# Tuning a nanobody against a DUF393 protein

The target was a DUF393 domain-containing protein from Spartinivicinus. Its site combined a helical surface, where charged and hydrophobic side chains mixed, with neighboring strands and loops. The binder was a nanobody (VHH), which met the site through its CDR loops.

Target sequence: MDKIIIYYDAVCPSCQRDQQWFNHVIDKNKIEWCDINENKEALLKAGINPKEALTSLHIQLADGAIVNDIDAYIALLKLSPWLRVIAWVMNFKMIKHYLHIIYQKSVHERLKKSNRLP

Starting nanobody: QVQLQESGGGLVQAGDSLRLSCAASGRTISTYVVGWFRQAPGKEREFVAGIGRSGKYKHYADFVKGRFTISRDNVKNTVYLQMNSLKPEDTAVYYCAAERYFGGDWDEEDFDYWGQGTQVTVSS

Structure prediction before any mutation:
């Protein structure tokens, strides 16, 4: 059972759009989706803080390791032969840092609009 | 970022054992999944064995299962491949490779860092 588990917010519209896109571009046999709103015990068993699961994407890699933020997106994109070049570019240290900053600003605005800022 | 160097290859007779080492430098190997691959003359490189970050997740190619054991020592920054009951068809250059974003497949295209390889030759 060598699947990546993706911990996502099923009530967030942008997260639902992302899920649909990933299902279209990645082999569904390699991934499993876990809604953080219905699976708090699964998050805690994996060692993921439920509040942090709202502020960045968390996934469990096939060997059991947890990654989040831009690292999670890199791992998912590597599952597609066509998109792995993009993942390779994103993995450069300076590019990853810039993407992290943009990603965190986007998450902050999304949570602000929905009144879920901590 | 991580640099890998294989060692422990050589010429042995059928039935003998060898232990290959994959030493990492530049960065600790502890954050990487490591795989061993081999390439015989005139053939494509093929997966041999792989090991997850903690050492608990291991996978072996069907043809080497039971004869080879993969292990890691994150303190020594090294991954090992113990090869027992060697056969002439095991003759190949053996490479270690590392990646961080393991997706469950042992495809060589997923591995970002590669060693230079060590020759293993098994005479009949």
């Amino acid at each position: 059972m060598d699947k990546i588990i993706i911990y996502y917010d099923a009530v967030c519209p942008s997260c639902q759009r992302d899920q649909q896109w990933f299902n279209h571009v990645i082999d569904k046999n390699k991934i499993e989706w876990c809604d953080i709103n219905e699976n708090k015990e699964a998050l805690l068993k994996a060692g993921i803080n439920p509040k942090e699961a709202l502020t960045s994407l968390h996934i469990q890699l096939a060997d059991g390791a947890i990654v989040n933020d831009i690292d999670a997106y890199i791992a998912l994109l590597k599952l597609s032969p066509w998109l792995r070049v993009i993942a390779w570019v994103m993995n450069f240290k300076m590019i990853k840092h810039y993407l992290h900053i943009i990603y965190q600003k986007s998450v902050h605005e999304r949570l602000k609009k929905s009144n879920r800022l901590p | 970022q991580v640099q890998l160097q294989e060692s422990g290859g050589g010429l042995v007779q059928a039935g003998d054992s060898l232990r290959l080492s994959c030493a990492a430098s530049g960065r600790t190997i502890s954050t990487y999944v490591v795989g061993w691959f081999r390439q015989a003359p005139g053939k494509e490189r093929e997966f041999v064995a792989g090991i997850g970050r903690s050492g608990k997740y291991k996978h072996y190619a069907d043809f080497v299962k039971g004869r080879f054991t993969i292990s890691r020592d994150n303190v020594k920054n090294t991954v090992y491949l113990q090869m027992n009951s060697l056969k002439p068809e095991d003759t190949a250059v053996y490479y270690c490779a590392a990646e961080r974003y393991f997706g469950g497949d042992w495809d060589e295209e997923d591995f970002d860092y590669w060693g230079q390889g060590t020759q293993v030759t098994v005479s009949s």

Every structure and every effect on binding described here came from computation, not experiment. Residues are numbered sequentially along each chain, without an antibody scheme. All mutations were in the nanobody, and each variant was compared with the parent sequence, meaning the best design up to that point.

## 1. Arg100Glu/Phe102Tyr

Against the target, Arg100Glu/Phe102Tyr made for a far worse predicted binder. In CDR3, Arg100 had formed a salt bridge with target Asp71, while Phe102 lay against target Ala62 and Asp63. The variant could not be placed reliably. Glutamate may have repelled Asp71, but the two mutations' effects could not be separated.

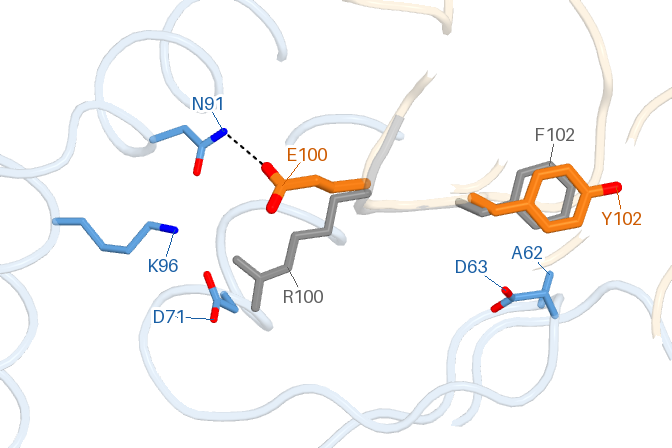
Arg100Glu/Phe102Tyr near target Ala62, Asp63, Asp71 and Lys96, with old side chains gray, new ones orange and target residues blue. In every panel, a dashed line is a polar contact in that particular model; the description keeps to bonds found in a majority of the models.

## 2. Arg53Tyr

Arg53Tyr pushed predicted binding sharply downward. Arg53, in CDR2, had held target Asp63 through a salt bridge and a backbone hydrogen bond, and had rested on target Ala65. No dependable complex emerged with tyrosine, plausibly because a neutral ring could not replace the charge pairing.

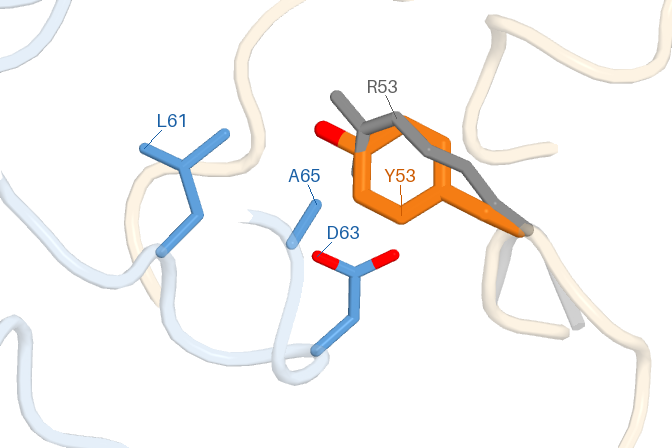
Arg53Tyr overlaid on the parent's pose, beside target Leu61, Asp63 and Ala65.

## 3. Gly104Ser

The Gly104Ser variant was predicted to bind less strongly than the parent sequence. Gly104, in CDR3, had only grazed target Asp2 and Ala62, and the variant's placement was uncertain, so contacts did not explain the loss. The loop may have needed glycine's backbone freedom.

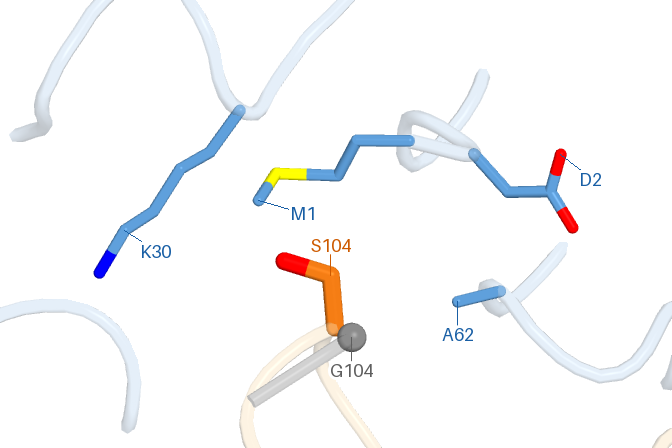
Gly104Ser with target Asp2, Lys30 and Ala62.

## 4. Arg100Tyr

Arg100Tyr made for a better predicted binder and was carried forward. Arginine had paired with target Asp71 but also sat near the positive charge of target Lys96. Tyrosine leaned on target Val67 instead. Exchanging mixed electrostatics for a nonpolar contact apparently helped in this background.

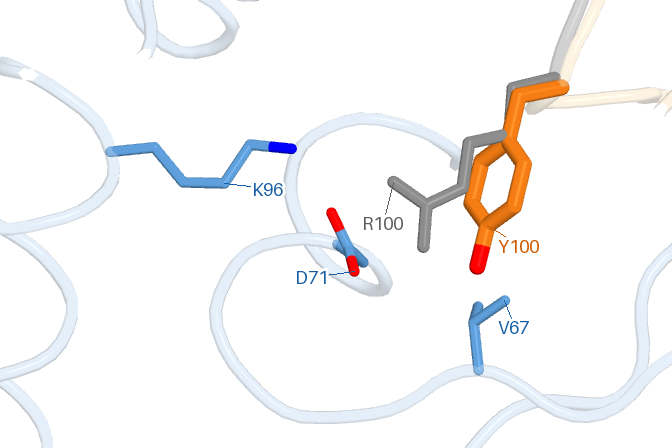
Arg100Tyr with target Val67, Asp71 and Lys96.

## 5. Phe102Trp

Phe102Trp pushed computed binding downward. The larger ring still touched target Ala62 and Asp63, but the backbone-to-backbone hydrogen bond with Ala62 disappeared, as did the contact between nanobody Tyr57 and Asp63. The extra bulk may have disturbed the fit against this target loop.

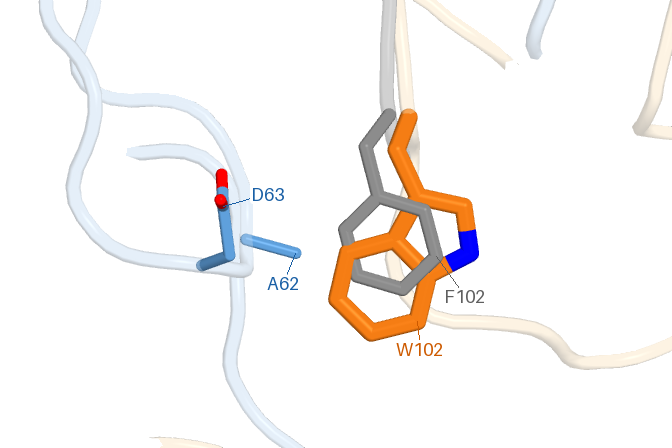
Phe102Trp with target Ala62 and Asp63.

## 6. Tyr57Pro/Asp110Trp

The Tyr57Pro/Asp110Trp variant was predicted to bind more strongly than the parent sequence, and both mutations were kept. In CDR2, Tyr57 had touched target Asp2 and Asp63; proline retained only Asp63. In CDR3, Asp110 had made a backbone hydrogen bond to target Lys78 and a salt bridge with target Arg84; tryptophan instead lay against target Leu79 and Arg84. Covering nonpolar surface may have outweighed the lost polar contacts, though neither mutation was tested alone.

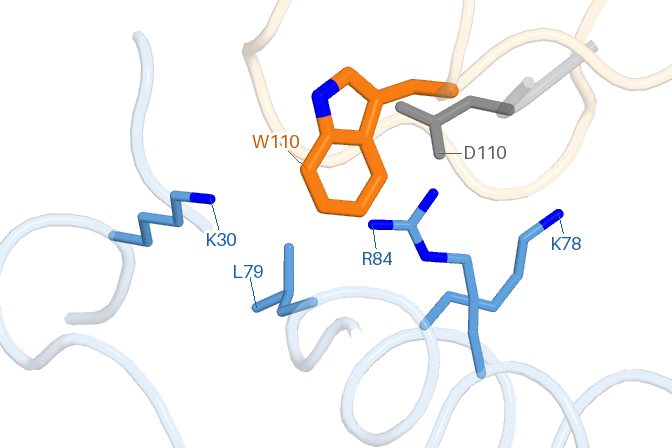
Asp110Trp with target Lys78, Leu79 and Arg84.

## 7. Tyr101Leu

Against the target, Tyr101Leu made for a much poorer binder in the model. Tyr101, in CDR3, had hydrogen-bonded to target Asp71, Asn91 and Lys96 while nestling against target Ile74, Ala75 and Lys78. Leucine kept some packing and reached target Val67, but lost those hydrogen bonds. Elsewhere, nanobody Phe102 lost contact with target Asp63, and nanobody Glu109 lost its backbone hydrogen bond to target Arg84. Hydrophobicity alone seemed insufficient here.

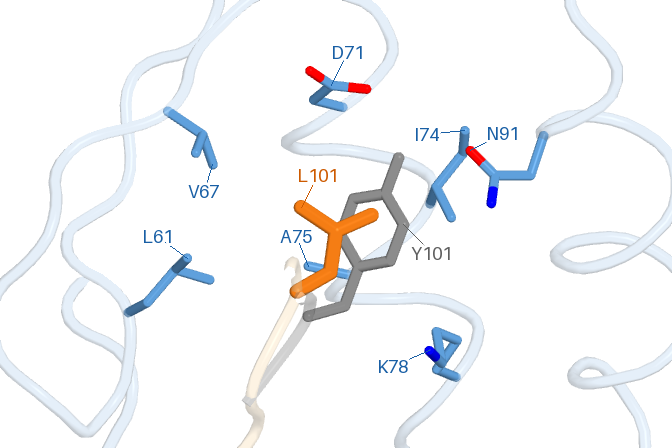
Tyr101Leu with target Val67, Asp71, Ile74, Ala75 and Asn91.

## 8. Tyr101Val

Tyr101Val sent predicted binding steeply downward. The model found no convincing arrangement on the target. Valine is short and has no hydroxyl, so it probably could neither fill the ring's space nor engage tyrosine's polar partners.

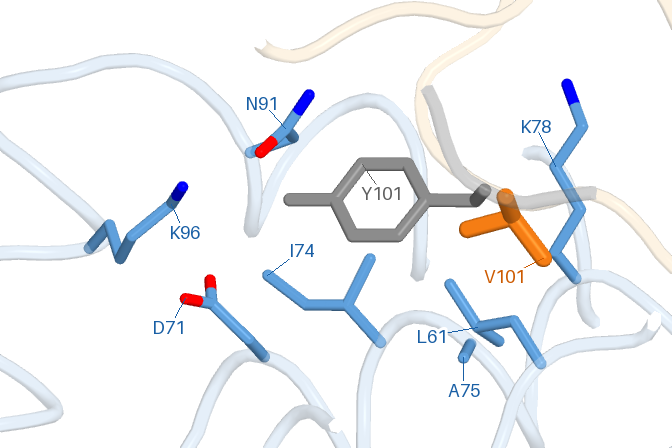
Tyr101Val with target Asp71, Ile74, Asn91 and Lys96.

## 9. Arg53Gly/Tyr101Arg

The Arg53Gly/Tyr101Arg variant was expected to bind far less strongly than the parent sequence. It removed both the charge that paired with target Asp63 and the ring that sat against the target helices. Its binding geometry was unresolved, and either change could have caused the decline.

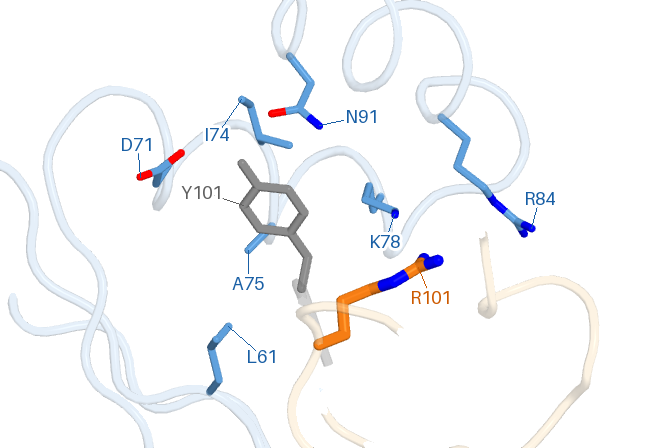
Tyr101Arg overlaid on the parent's pose, near target Asp71, Lys78 and Asn91.

## 10. Val33Gly/Tyr101Val

Val33Gly/Tyr101Val made for a far weaker predicted binder, with no trustworthy placement. Val33, in CDR1, had rested against target Asp63. Since Tyr101Val alone had already caused a large loss, this variant said little about position 33.

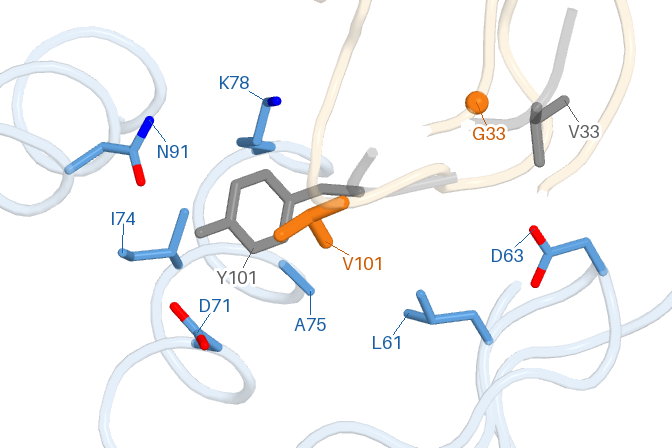
Val33Gly/Tyr101Val with target Asp63, Asp71, Ile74 and Asn91.

## 11. Phe102Asn

Phe102Asn drove computed binding far downward. No reliable complex remained to inspect. A small polar amide probably could not reproduce the ring's packing against target Ala62 and Asp63, which may also have steadied the backbone hydrogen bond there.

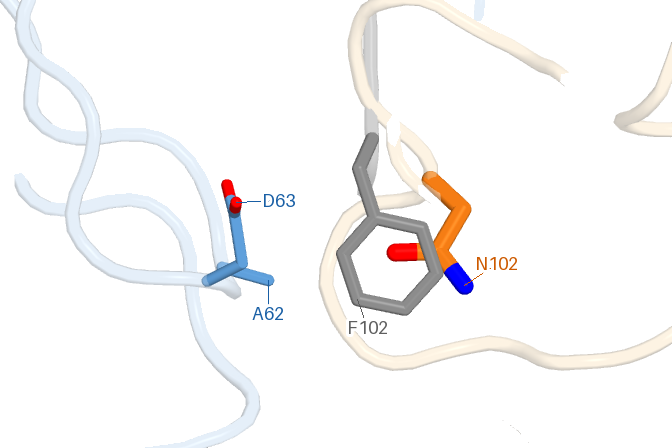
Phe102Asn overlaid on the parent's pose, beside target Ala62 and Asp63.

## 12. Glu109Arg

The Glu109Arg variant was predicted to bind about as strongly as the parent sequence and was not adopted. This CDR3 position kept its backbone hydrogen bond to target Arg84, which may explain why charge reversal was tolerated. Nanobody Trp110 gained contact with target Ser80, and nanobody Asp112 a salt bridge with Arg84, without net benefit.

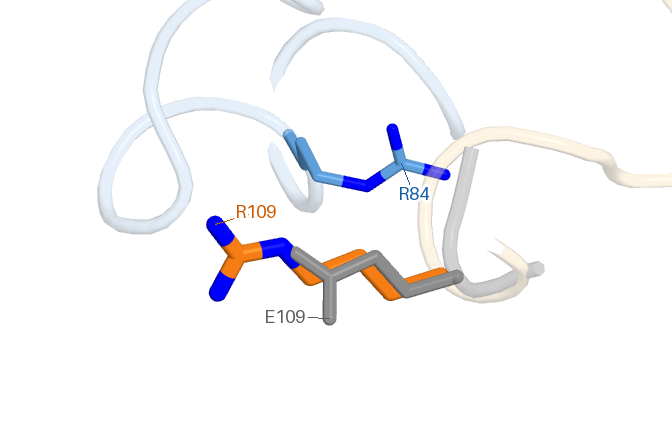
Glu109Arg with target Arg84.

## 13. Asp112Trp

Against the target, Asp112Trp made for a better modelled binder and entered the parent sequence. This CDR3 aspartate had formed a salt bridge with target Lys78. Tryptophan spread across target Lys78, Ala87, Trp88 and Asn91. Nanobody Trp110 gained a backbone hydrogen bond to Lys78, while nanobody Tyr101 lost contact with that lysine. Broad aromatic packing was apparently worth more than the charge pair.

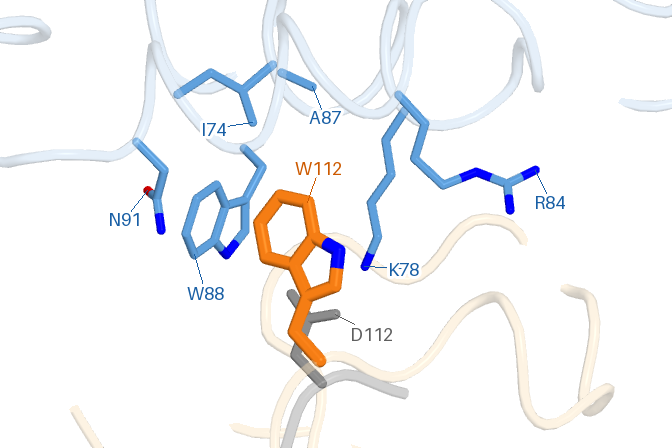
Asp112Trp with target Lys78, Ala87, Trp88 and Asn91.

## 14. Phe102Tyr

On its own, Phe102Tyr pushed predicted binding downward. Tyrosine preserved the backbone hydrogen bond to target Ala62 and the packing against Ala62 and Asp63. Nanobody Trp110 gained packing against target Lys78, while nanobody Tyr101 lost its packing against target Asn91. These shifts did not clearly explain the result; the added hydroxyl may have been poorly accommodated.

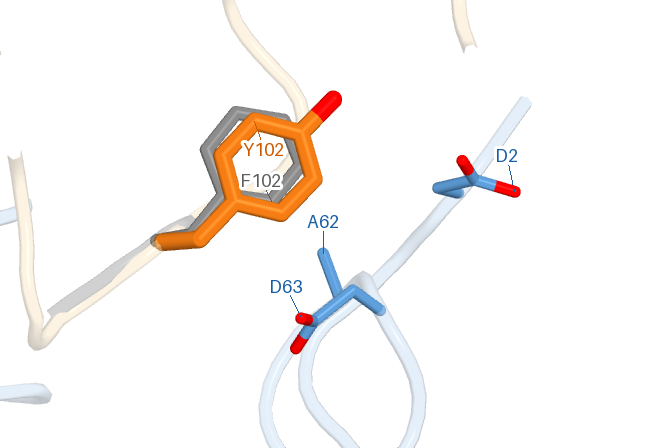
Phe102Tyr with target Asp2, Ala62 and Asp63.

## 15. Gly103Asn

The Gly103Asn variant was computed to bind more strongly than the parent sequence and replaced it. In CDR3, glycine had only brushed the target, whereas asparagine settled against target Ile4 and Leu79. Nanobody Arg53 also gained packing against target Asp63, and nanobody Glu109 a salt bridge with target Arg84. Filling a gap may have improved the wider fit.

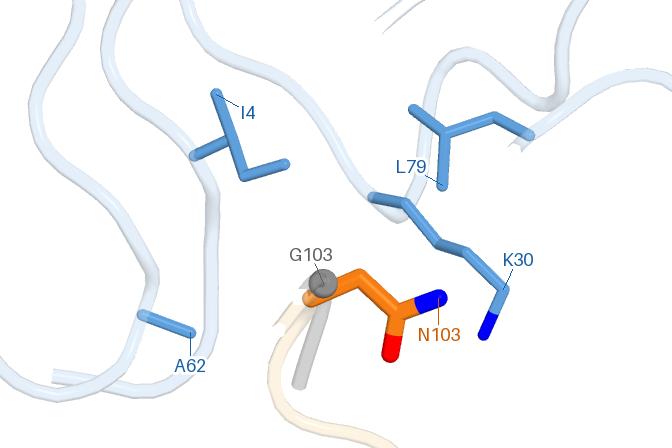
Gly103Asn with target Ile4, Lys30, Ala62 and Leu79.

## 16. Tyr100Arg

Tyr100Arg made for an essentially unchanged predicted binder, so tyrosine stayed. The reversion gave up contact with target Val67 and restored both the salt bridge to target Asp71 and the proximity to target Lys96. Tyrosine's earlier advantage therefore seemed to depend on the surrounding sequence.

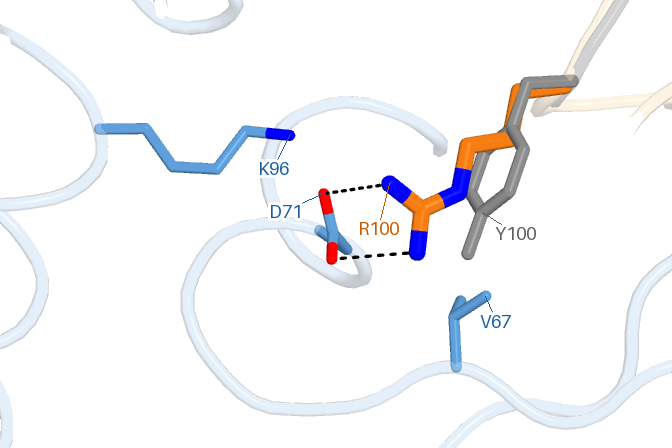
Tyr100Arg with target Val67, Asp71 and Lys96.

## 17. Tyr101Asn

Tyr101Asn pushed modelled binding sharply downward and left the nanobody's position uncertain. Asparagine can form hydrogen bonds, but it probably lacked the reach to link target Asp71, Asn91 and Lys96, and it offered no ring to target Ile74 and Ala75.

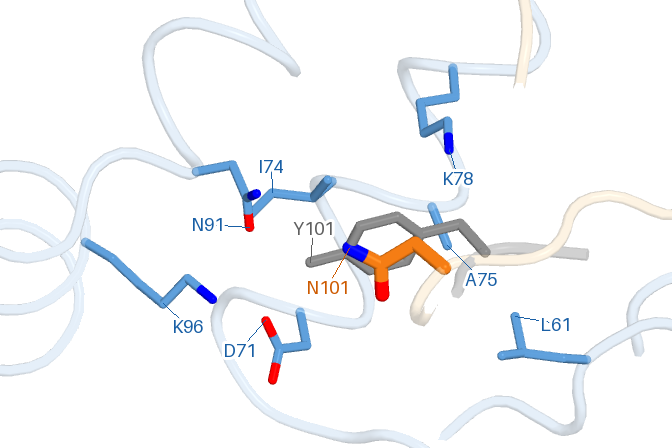
Tyr101Asn with target Asp71, Ile74, Ala75, Asn91 and Lys96.

## The resulting design

The best design carried Tyr57Pro/Arg100Tyr/Gly103Asn/Asp110Trp/Asp112Trp and was predicted to bind far better than the starting nanobody, with a confidently modelled interface.

Final sequence: QVQLQESGGGLVQAGDSLRLSCAASGRTISTYVVGWFRQAPGKEREFVAGIGRSGKPKHYADFVKGRFTISRDNVKNTVYLQMNSLKPEDTAVYYCAAEYYFNGDWDEEWFWYWGQGTQVTVSS

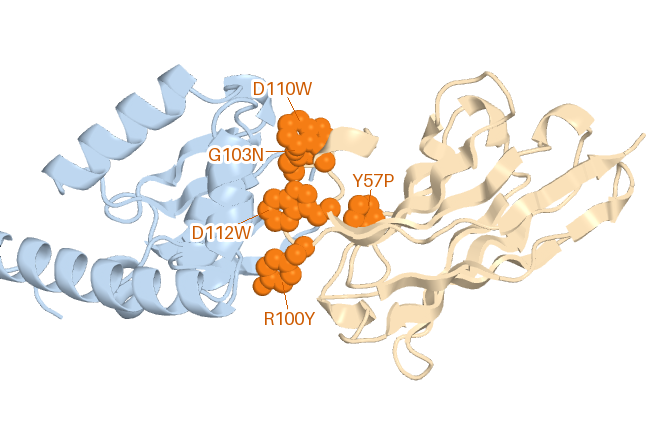
The whole final complex, with the target pale blue, the nanobody pale orange and side chains that differ from the start as orange spheres.

## What this target wants from a binder

The predictions favored an interface carried mainly by CDR3. Nanobody position 101 called for tyrosine, which combined ring packing with hydrogen bonds to target Asp71, Asn91 and Lys96. Position 102 preferred phenylalanine against target Ala62 and Asp63. In CDR2, arginine at 53 supplied a positive partner for that aspartate.

Predicted gains came with added packing: tryptophan at nanobody position 112 against target Ala87 and Trp88, and asparagine at 103 against target Ile4 and Leu79. Tryptophan at 110 and proline at 57 were favored as a pair. Position 100 accepted tyrosine or arginine in the final background, and 109 tolerated either charge when tested.

The predictions argued against leucine, valine or asparagine at 101, larger or more polar residues at 102, tyrosine at 53, and serine in place of glycine at 104. Overall, they favored preserving nanobody Arg53, Tyr101 and Phe102 while covering more of the nonpolar target surface nearby.